# Side-chain swaps in a minibinder against UspA

The starting design is a 65-residue minibinder that lays a helix and a strand against the universal stress protein UspA from Micrococcaceae. All structures and binding effects here come from computation, not measurement.

Target sequence: MAIILAAADSPAGHAARDFAVQEARRRDTDLVVFPVDGSEPDAAAFDYQRVSFERAAARSRDAVGDLVDLTNREDVEAVVVGVRRRSPAGKIFLGSSAQQIILESAVPVISVKPAPGH

Starting design: EITVNRPLSDEEIEEALDEAFDSIKEGETIRFSLIEENGIRATLLIRKVDGVIIATLIGERPVNQ

Predicted structure:
């Protein structure tokens, strides 16, 4: 069994990363790290043995679409994605990547907020 | 529990998702119907559990072959 992290180099993406590691450990699953923003995930940031890294094909212009296709793999049980705020104190703003994942994923999508301001 | 069950356009879905994610309270469930041209529908179920929001597509993709 595996869960997918939609990896992004942002505060929301880092919150999602931290949650995904804890969730994979809790579920005793593999964690598949899949960047959706063109960043290179830092393997040292993942304190978990069962981590693998996958990415969109070099010819792909739709990394999120490739991630969504990966959700159809039978061992995948969930996707973790970060949600953003429009400003430091502003309302939640999902962005197009998170919305596409939510609307197209074959498995439940876990949306992680950045830490609250308290 | 709050259920919203009405057809929405692509733009309305995006705005509704942003608003739902911003307003949903712990333990709440919000339900969206996604209706395509053929009347086939899928339901998006959004729950907030332990401070994270879980979105599950029920009914999956429309049956098109």
């Amino acid at each position: 069994m595996a869960i997918i992290l939609a990896a992004a180099d942002s505060p929301a993406g880092h919150a999602a990363r931290d949650f995904a590691v804890q969730e994979a450990r809790r579920r005793d699953t593999d964690l598949v790290v899949f960047p959706v923003d063109g960043s290179e995930p830092d393997a040292a940031a993942f304190d978990y043995q069962r981590v693998s890294f996958e990415r969109a094909a070099a010819r792909s212009r739709d990394a999120v679409g490739d991630l969504v296709d990966l959700t159809n793999r039978e061992d995948v049980e969930a996707v973790v994605v970060g949600v953003r705020r429009r400003s430091p104190a502003g309302k939640i703003f999902l962005g197009s990547s998170a919305q596409q994942i939510i609307l197209e994923s074959a498995v439940p999508v876990i949306s992680v907020k950045p830490a609250p301001g308290h | 529990e709050i259920t919203v069950n009405r057809p929405l356009s692509d733009e309305e879905i995006e705005e509704a998702l942003d608003e739902a994610f911003d307003s949903i309270k712990e333990g709440e469930t919000i339900r969206f119907s996604l209706i395509e041209e053929n009347g086939i529908r899928a339901t998006l179920l959004i729950r907030k559990v332990d401070g994270v929001i879980i979105a599950t597509l029920i009914g999956e993709r429309p049956v098109n072959q």

Binder helix 1 runs along a target loop and the helix that follows it. Its Ile13, Glu14 and Leu17 cover target Gln99 and Leu103, while its Asp18 and Asp22 hydrogen-bond to the loop backbone at Leu94 and Ile92, respectively. Binder Phe21 sits among target Ile92, Leu94, Ile102 and Ser111.

Binder strand 4 pairs with a target strand, backbone to backbone, joining binder Ile53 to target Ser111 and binder Ala55 to target Val109. Each candidate below is made from, and compared with, the best design so far, called the parent sequence.

## Helix 1 and the sheet beside it

Benchmarked against the starting design, the candidate with Phe21→Leu and Asp22→Gln ranks far lower for predicted binding. It has no reliable placement on the target. Leucine would fill less of the mostly hydrophobic hollow that holds the ring, and the longer glutamine might miss the backbone of target Ile92. Either helix 1 swap could be responsible, and neither is kept.

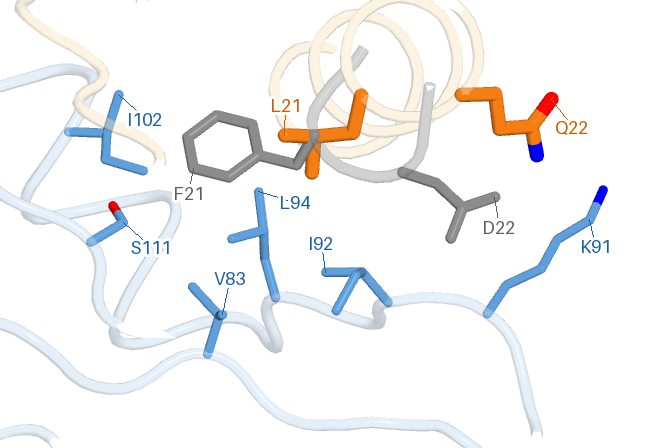
Phe21→Leu and Asp22→Gln overlaid on the parent pose, with old side chains gray, new ones orange, and target residues, including Lys91, Ile92, Leu94 and Ile102, blue. The close-ups each come from a single predicted structure, whose polar contacts are dashed; a bond that most other predictions lack is treated as absent in the text.

With Ile54→Glu and Leu57→Gly, the binder is predicted to grip the target worse. In the parent, these strand 4 residues only graze the target, the first near Pro108 to Ile110 and the second near Leu103 and Ser105. The candidate's pose is uncertain. Glutamate and glycine favor strands less than the residues they replace, so the pair may loosen the pairing edge.

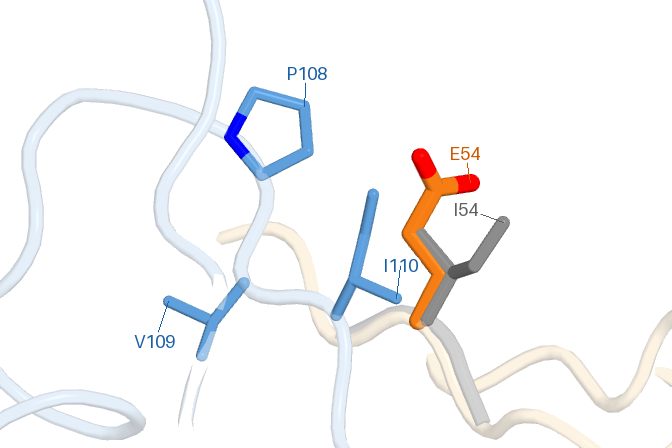
Ile54→Glu beside target Pro108, Val109 and Ile110.

The Leu34→Ala candidate is a stronger predicted binder than the parent sequence. On strand 2, the leucine brushes target Leu103, whereas alanine makes no lasting contact. Helix 1 changes its hold: Asp10 gains a backbone hydrogen bond to target Gln99, Glu14 engages target Gly95, and Leu17 leaves target Leu103. Removing bulk may let the helix settle differently. Ala34 carries forward.

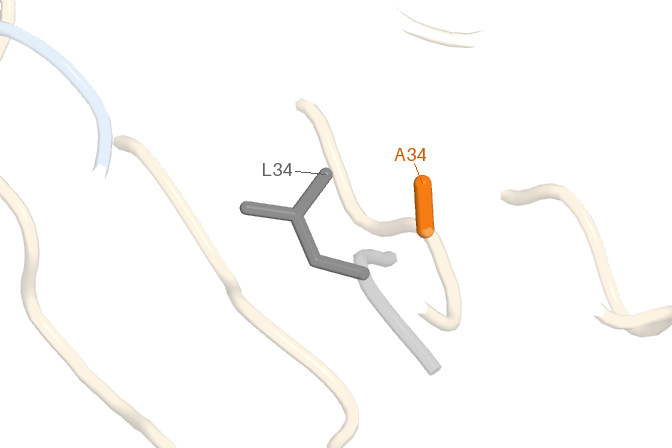
Leu34→Ala, with the previous binder overlaid on the new pose and no target residue near enough to draw.

Leu17→Tyr is expected to leave the binder holding the target far less tightly. Binder Leu17 now rests against target Leu94, and with tyrosine no dependable complex emerges. A rigid ring ending in a hydroxyl probably suits this sheltered, nonpolar spot poorly. Leucine stays.

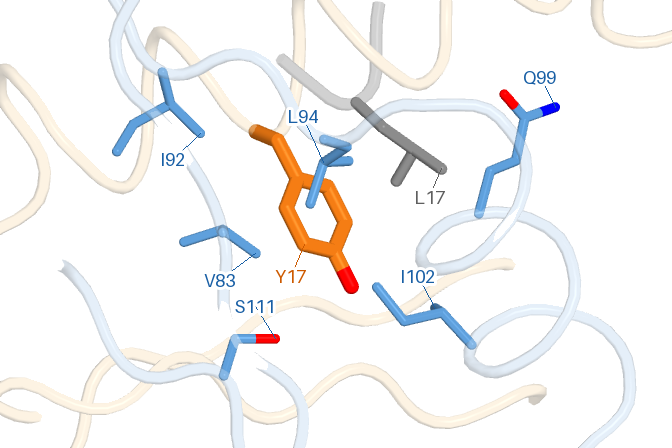
Leu17→Tyr overlaid on the parent pose, near target Ile92, Leu94, Gln99 and Ile102.

## Strands 3 and 4 against the target

The Ala55→Leu candidate is built from the same parent and is, by prediction, much the weaker binder. Alanine tucks its methyl group against target Ile102 while its backbone pairs with target Val109. The leucine version cannot be placed with confidence, which suggests little spare room beside the paired strands.

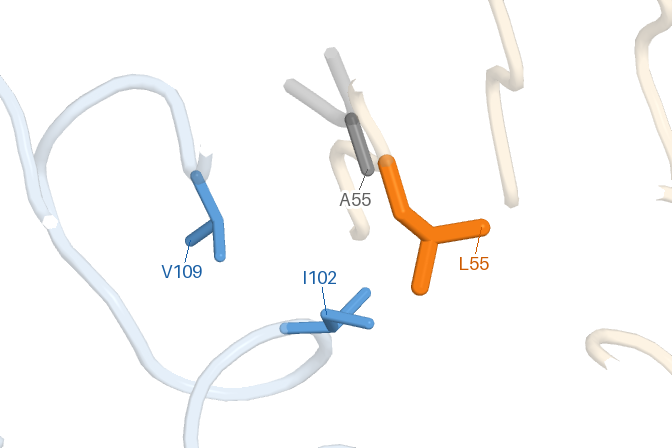
Ala55→Leu overlaid on the parent pose, with target Ile102 and Val109.

When Asp22→Leu and Ala55→Leu are applied together, predicted binding weakens greatly. Again there is no trustworthy pose. A leucine side chain at binder position 22 cannot hydrogen-bond to the backbone of target Ile92, but Leu55 is already very costly alone, so this candidate says little about position 22.

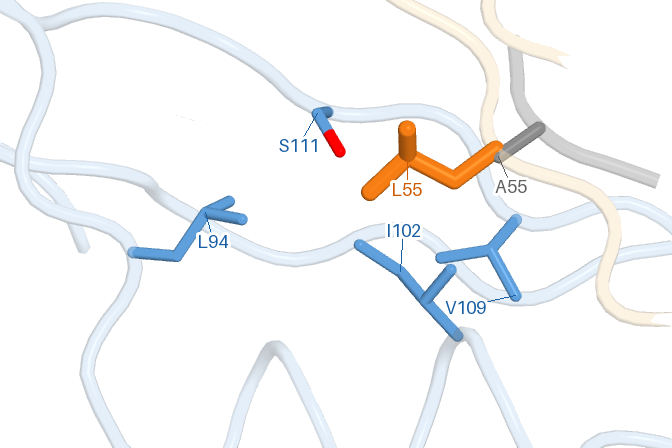
Ala55→Leu from the double swap, overlaid on the parent pose near target Leu94, Ile102, Val109 and Ser111.

Set against the parent sequence, the Leu57→Met candidate ranks lower for computed binding. Leucine on strand 4 lightly touches target Ile102, Leu103 and Ser105, while methionine settles onto Leu103. That closer contact does not explain the loss, though ordering a more flexible side chain may carry a cost. Leu57 remains.

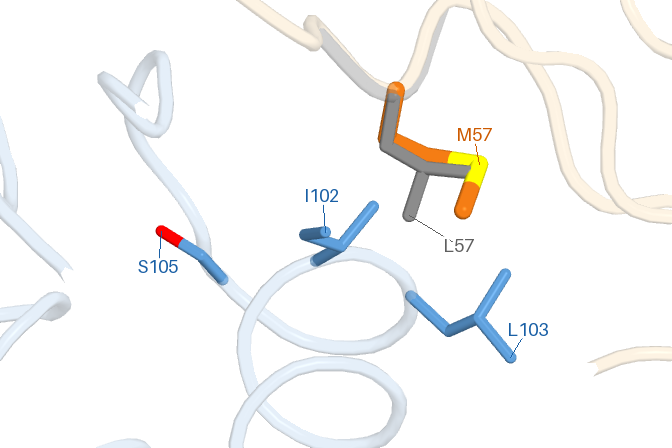
Leu57→Met next to target Ile102, Leu103 and Ser105.

With Asp22→Leu and Glu60→Trp, the modelled grip is far worse. The first swap removes the polar group that meets the backbone of target Ile92. The second puts a large ring on strand 4, where glutamate only skims target Leu103. No reliable pose results, and the two effects cannot be separated.

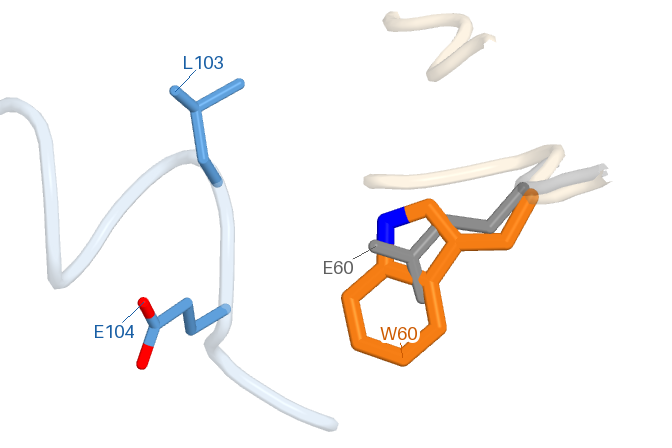
Glu60→Trp overlaid on the parent pose, beside target Leu103 and Glu104.

The Ala42→Lys candidate is computed to be a stronger binder than its parent. From strand 3, alanine hardly reaches target Leu103. Lysine lies against that residue and hydrogen-bonds to its backbone. It plausibly suits this end of the target helix because its hydrocarbon stem can cover the leucine while its amino group meets an exposed carbonyl. Lys42 joins the parent sequence.

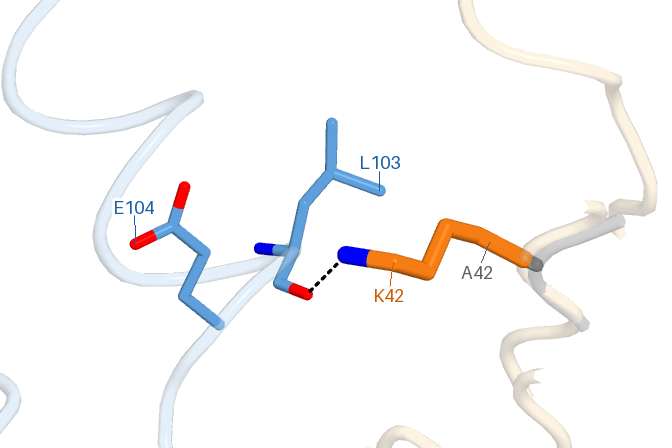
Ala42→Lys with target Leu103 and Glu104.

## Helix 1 along the target loop and helix

Ile13→Asn is predicted to leave the binder less tightly bound. Isoleucine sits loosely by target Gln99 and Leu103, and asparagine retains only a faint touch on Gln99. Binder Leu17 and Asp18 gain contacts, but Asp10 loses its bond to target Gln99 and Glu14 releases target Gly95. Asparagine, a poorer helix former, may shift this part of helix 1. The swap is dropped.

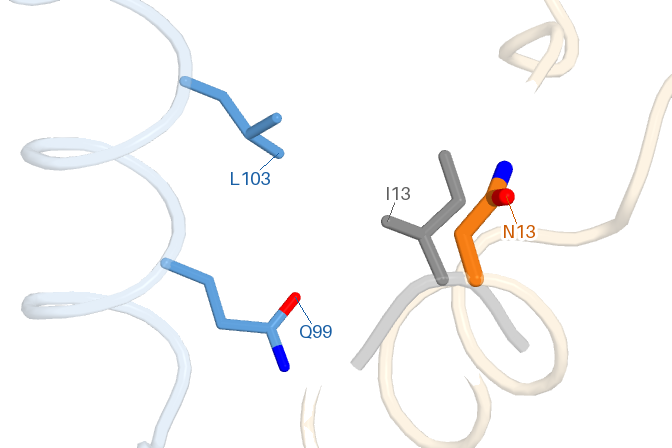
Ile13→Asn near target Gln99 and Leu103.

Built from the same parent, the Asp22→Pro candidate is by far the weaker binder in the prediction. Aspartate here leans on target Ile92, and the proline version finds no convincing pose. Proline lacks a backbone amide hydrogen and restricts the chain, so it likely distorts helix 1 right beside binder Phe21.

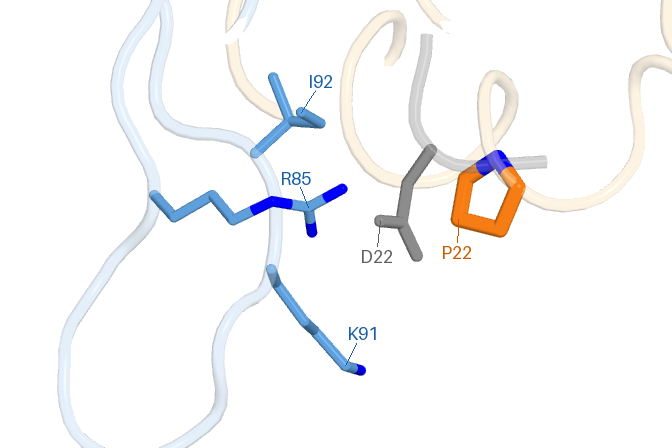
Asp22→Pro overlaid on the parent pose, with target Arg85, Lys91 and Ile92.

When Asp10→Thr and Leu17→Phe are applied, binding is expected to weaken. Phenylalanine reaches beyond target Leu94 to Gln99, Ile102 and Leu103. However, binder position 10 loses its backbone hydrogen bond to target Gln99, and binder Leu44 comes off target Leu103. The ring may be crowding its neighbors, consistent with the tyrosine result, though Thr10 could also contribute. Neither swap is kept.

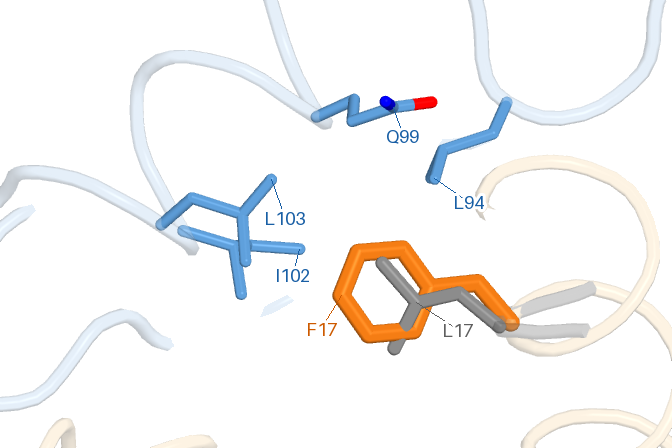
Leu17→Phe among target Leu94, Gln99, Ile102 and Leu103.

The candidate carrying Glu14→Arg and Asp22→Asn is a stronger predicted binder than the parent sequence. Arginine gives up glutamate's hydrogen bond to target Gly95, but stretches along Leu94, Gly95 and Ser96 and hydrogen-bonds to Gln99. Asparagine adds packing on target Lys91 and a bond to the Ile92 backbone, which suits an amide able both to donate and to accept. Binder Phe21 loses touch with target Ser111. Both swaps carry forward, with their separate contributions unknown.

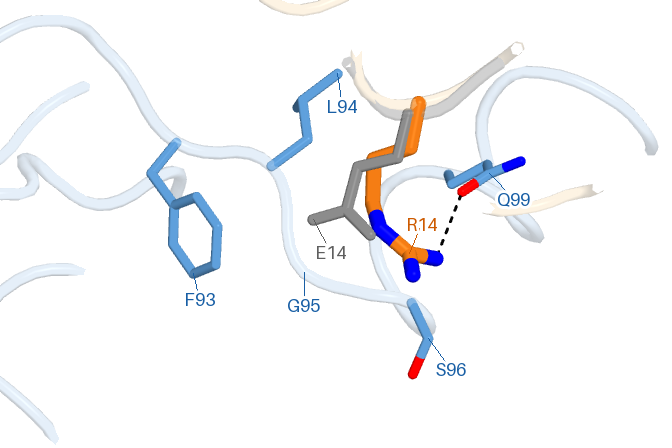
Glu14→Arg along target Phe93, Leu94, Gly95, Ser96 and Gln99.

Together, Arg14→Ser and Ala55→Met are predicted to leave the binder far less tightly attached. Serine still hydrogen-bonds to target Gln99 but no longer covers the loop. On strand 4, methionine preserves the pairing with target Val109 and presses on Ile102, while binder Phe21 loses that same target residue and binder Lys42 stops packing on target Leu103. Crowding at position 55 would fit the Leu55 result, although serine may share the blame.

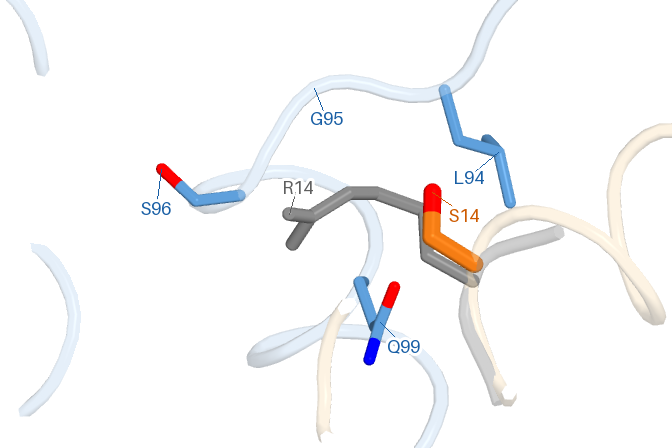
Arg14→Ser beside target Leu94, Gly95, Ser96 and Gln99.

The Asp18→Trp candidate, made from the unchanged parent, is modelled as the weaker binder. Aspartate rests on target Phe93 and hydrogen-bonds to the Leu94 backbone. Tryptophan spreads over target Arg86, Ile92, Phe93 and Leu94 but forfeits that bond. The wider coverage apparently does not repay the loss of a well-placed polar contact.

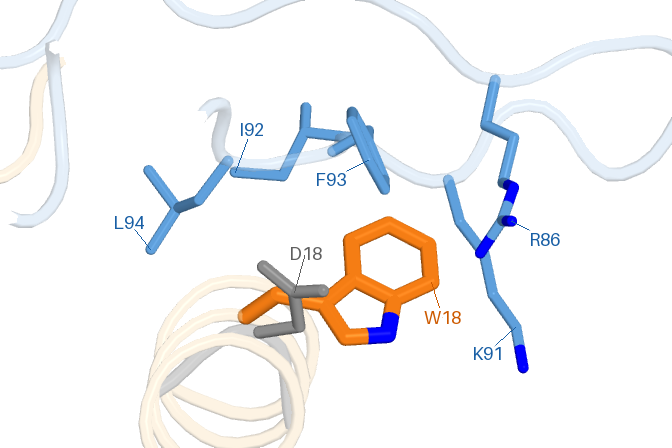
Asp18→Trp with target Arg86, Lys91, Ile92, Phe93 and Leu94.

## Binder loops and the faces of helix 1

When Gly51→Tyr is applied, predicted binding stays about the same. Either residue in this binder loop makes only glancing contact with target Lys113, so the ring seems to find nothing useful to lie against. The parent keeps glycine.

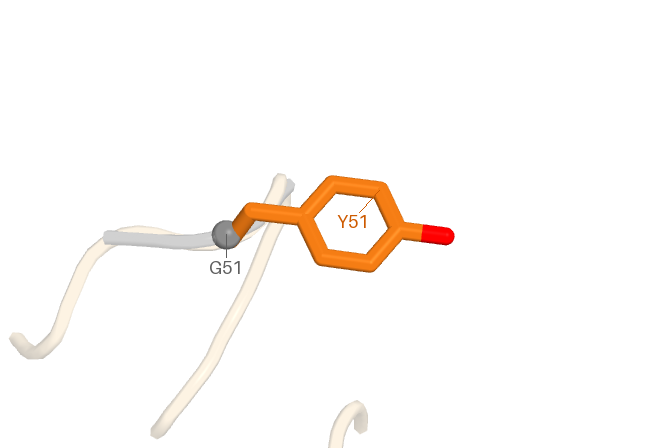
Gly51→Tyr, with no target residue close enough to show.

Benchmarked against the parent sequence, the Arg14→Asn candidate ranks about equally for predicted binding. Asparagine covers less of the loop but hydrogen-bonds to the backbone of target Leu94 and to Gln99, and binder Leu17 gains packing on target Gln99. These contacts may offset the lost reach, suggesting that a positive charge is not essential here. Arg14 stays.

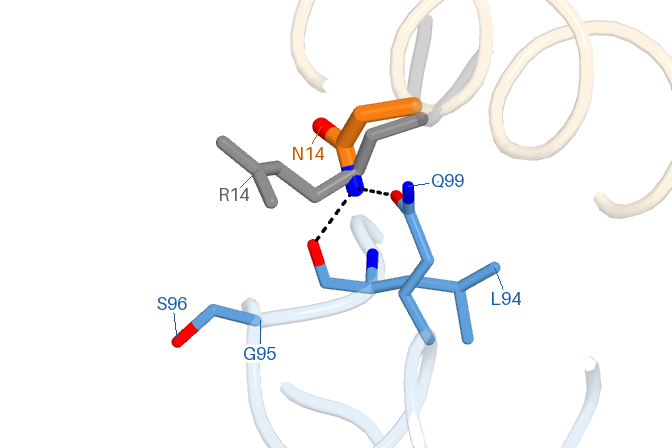
Arg14→Asn near target Leu94, Gly95, Ser96 and Gln99.

With Glu1→Asp and Ala20→Val, the binder is predicted to grip the target better. Position 1 is at the binder's amino terminus and position 20 is in helix 1. Neither holds a persistent target contact before or after, so the contacts do not explain the gain. An effect on the binder's own fold is possible. Both swaps are kept.

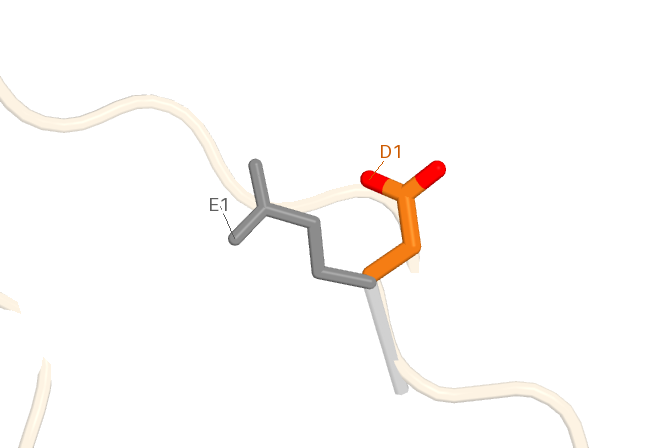
Glu1→Asp, with no target residue within drawing range.

## The interface as a whole

The best design combines Glu1→Asp, Glu14→Arg, Ala20→Val, Asp22→Asn, Leu34→Ala and Ala42→Lys. It ranks far above the start for predicted binding, and its interface is modelled with confidence.

Final design: DITVNRPLSDEEIREALDEVFNSIKEGETIRFSAIEENGIRKTLLIRKVDGVIIATLIGERPVNQ

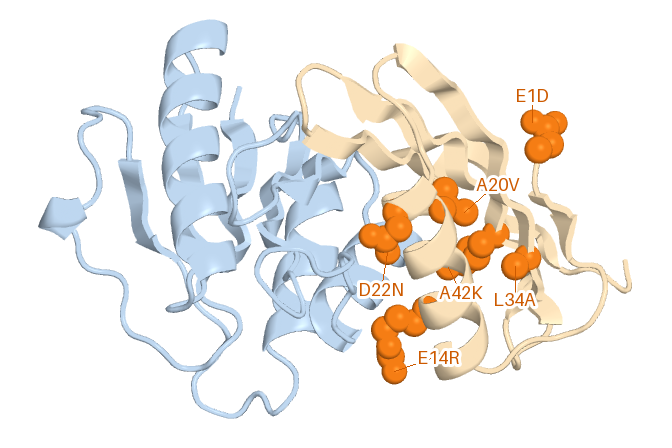
The final complex, with the target pale blue, the binder pale orange, and side chains that differ from the start as orange spheres.

The predictions favor a binder that pairs its backbone at positions 53 and 55 with target Ser111 and Val109, then surrounds that pairing with closely fitted nonpolar side chains. Binder Leu17, Phe21, Leu44 and a small Ala55 cover target Leu94, Ile102 and Leu103, while binder Val52 covers target Phe19 and Ile110. Binder Lys48 remains near target Lys113, a like-charge pairing that no candidate tests.

Around this core, the predictions favor polar side chains that reach exposed target backbone: aspartate at binder position 18, lysine at 42 and, on the evidence of a paired swap, asparagine at 22. Arginine and asparagine serve about equally at 14, bridging the target loop and Gln99. Isoleucine at 13, alanine at 34 and leucine at 57 each outrank the alternative tried.

They disfavor bulk at binder position 55, aromatic rings at 17 or 18, and proline at 22. On this target, a larger side chain that touches more surface can still lower predicted binding, particularly where a hydrogen bond or a neighbor's packing is lost along the way.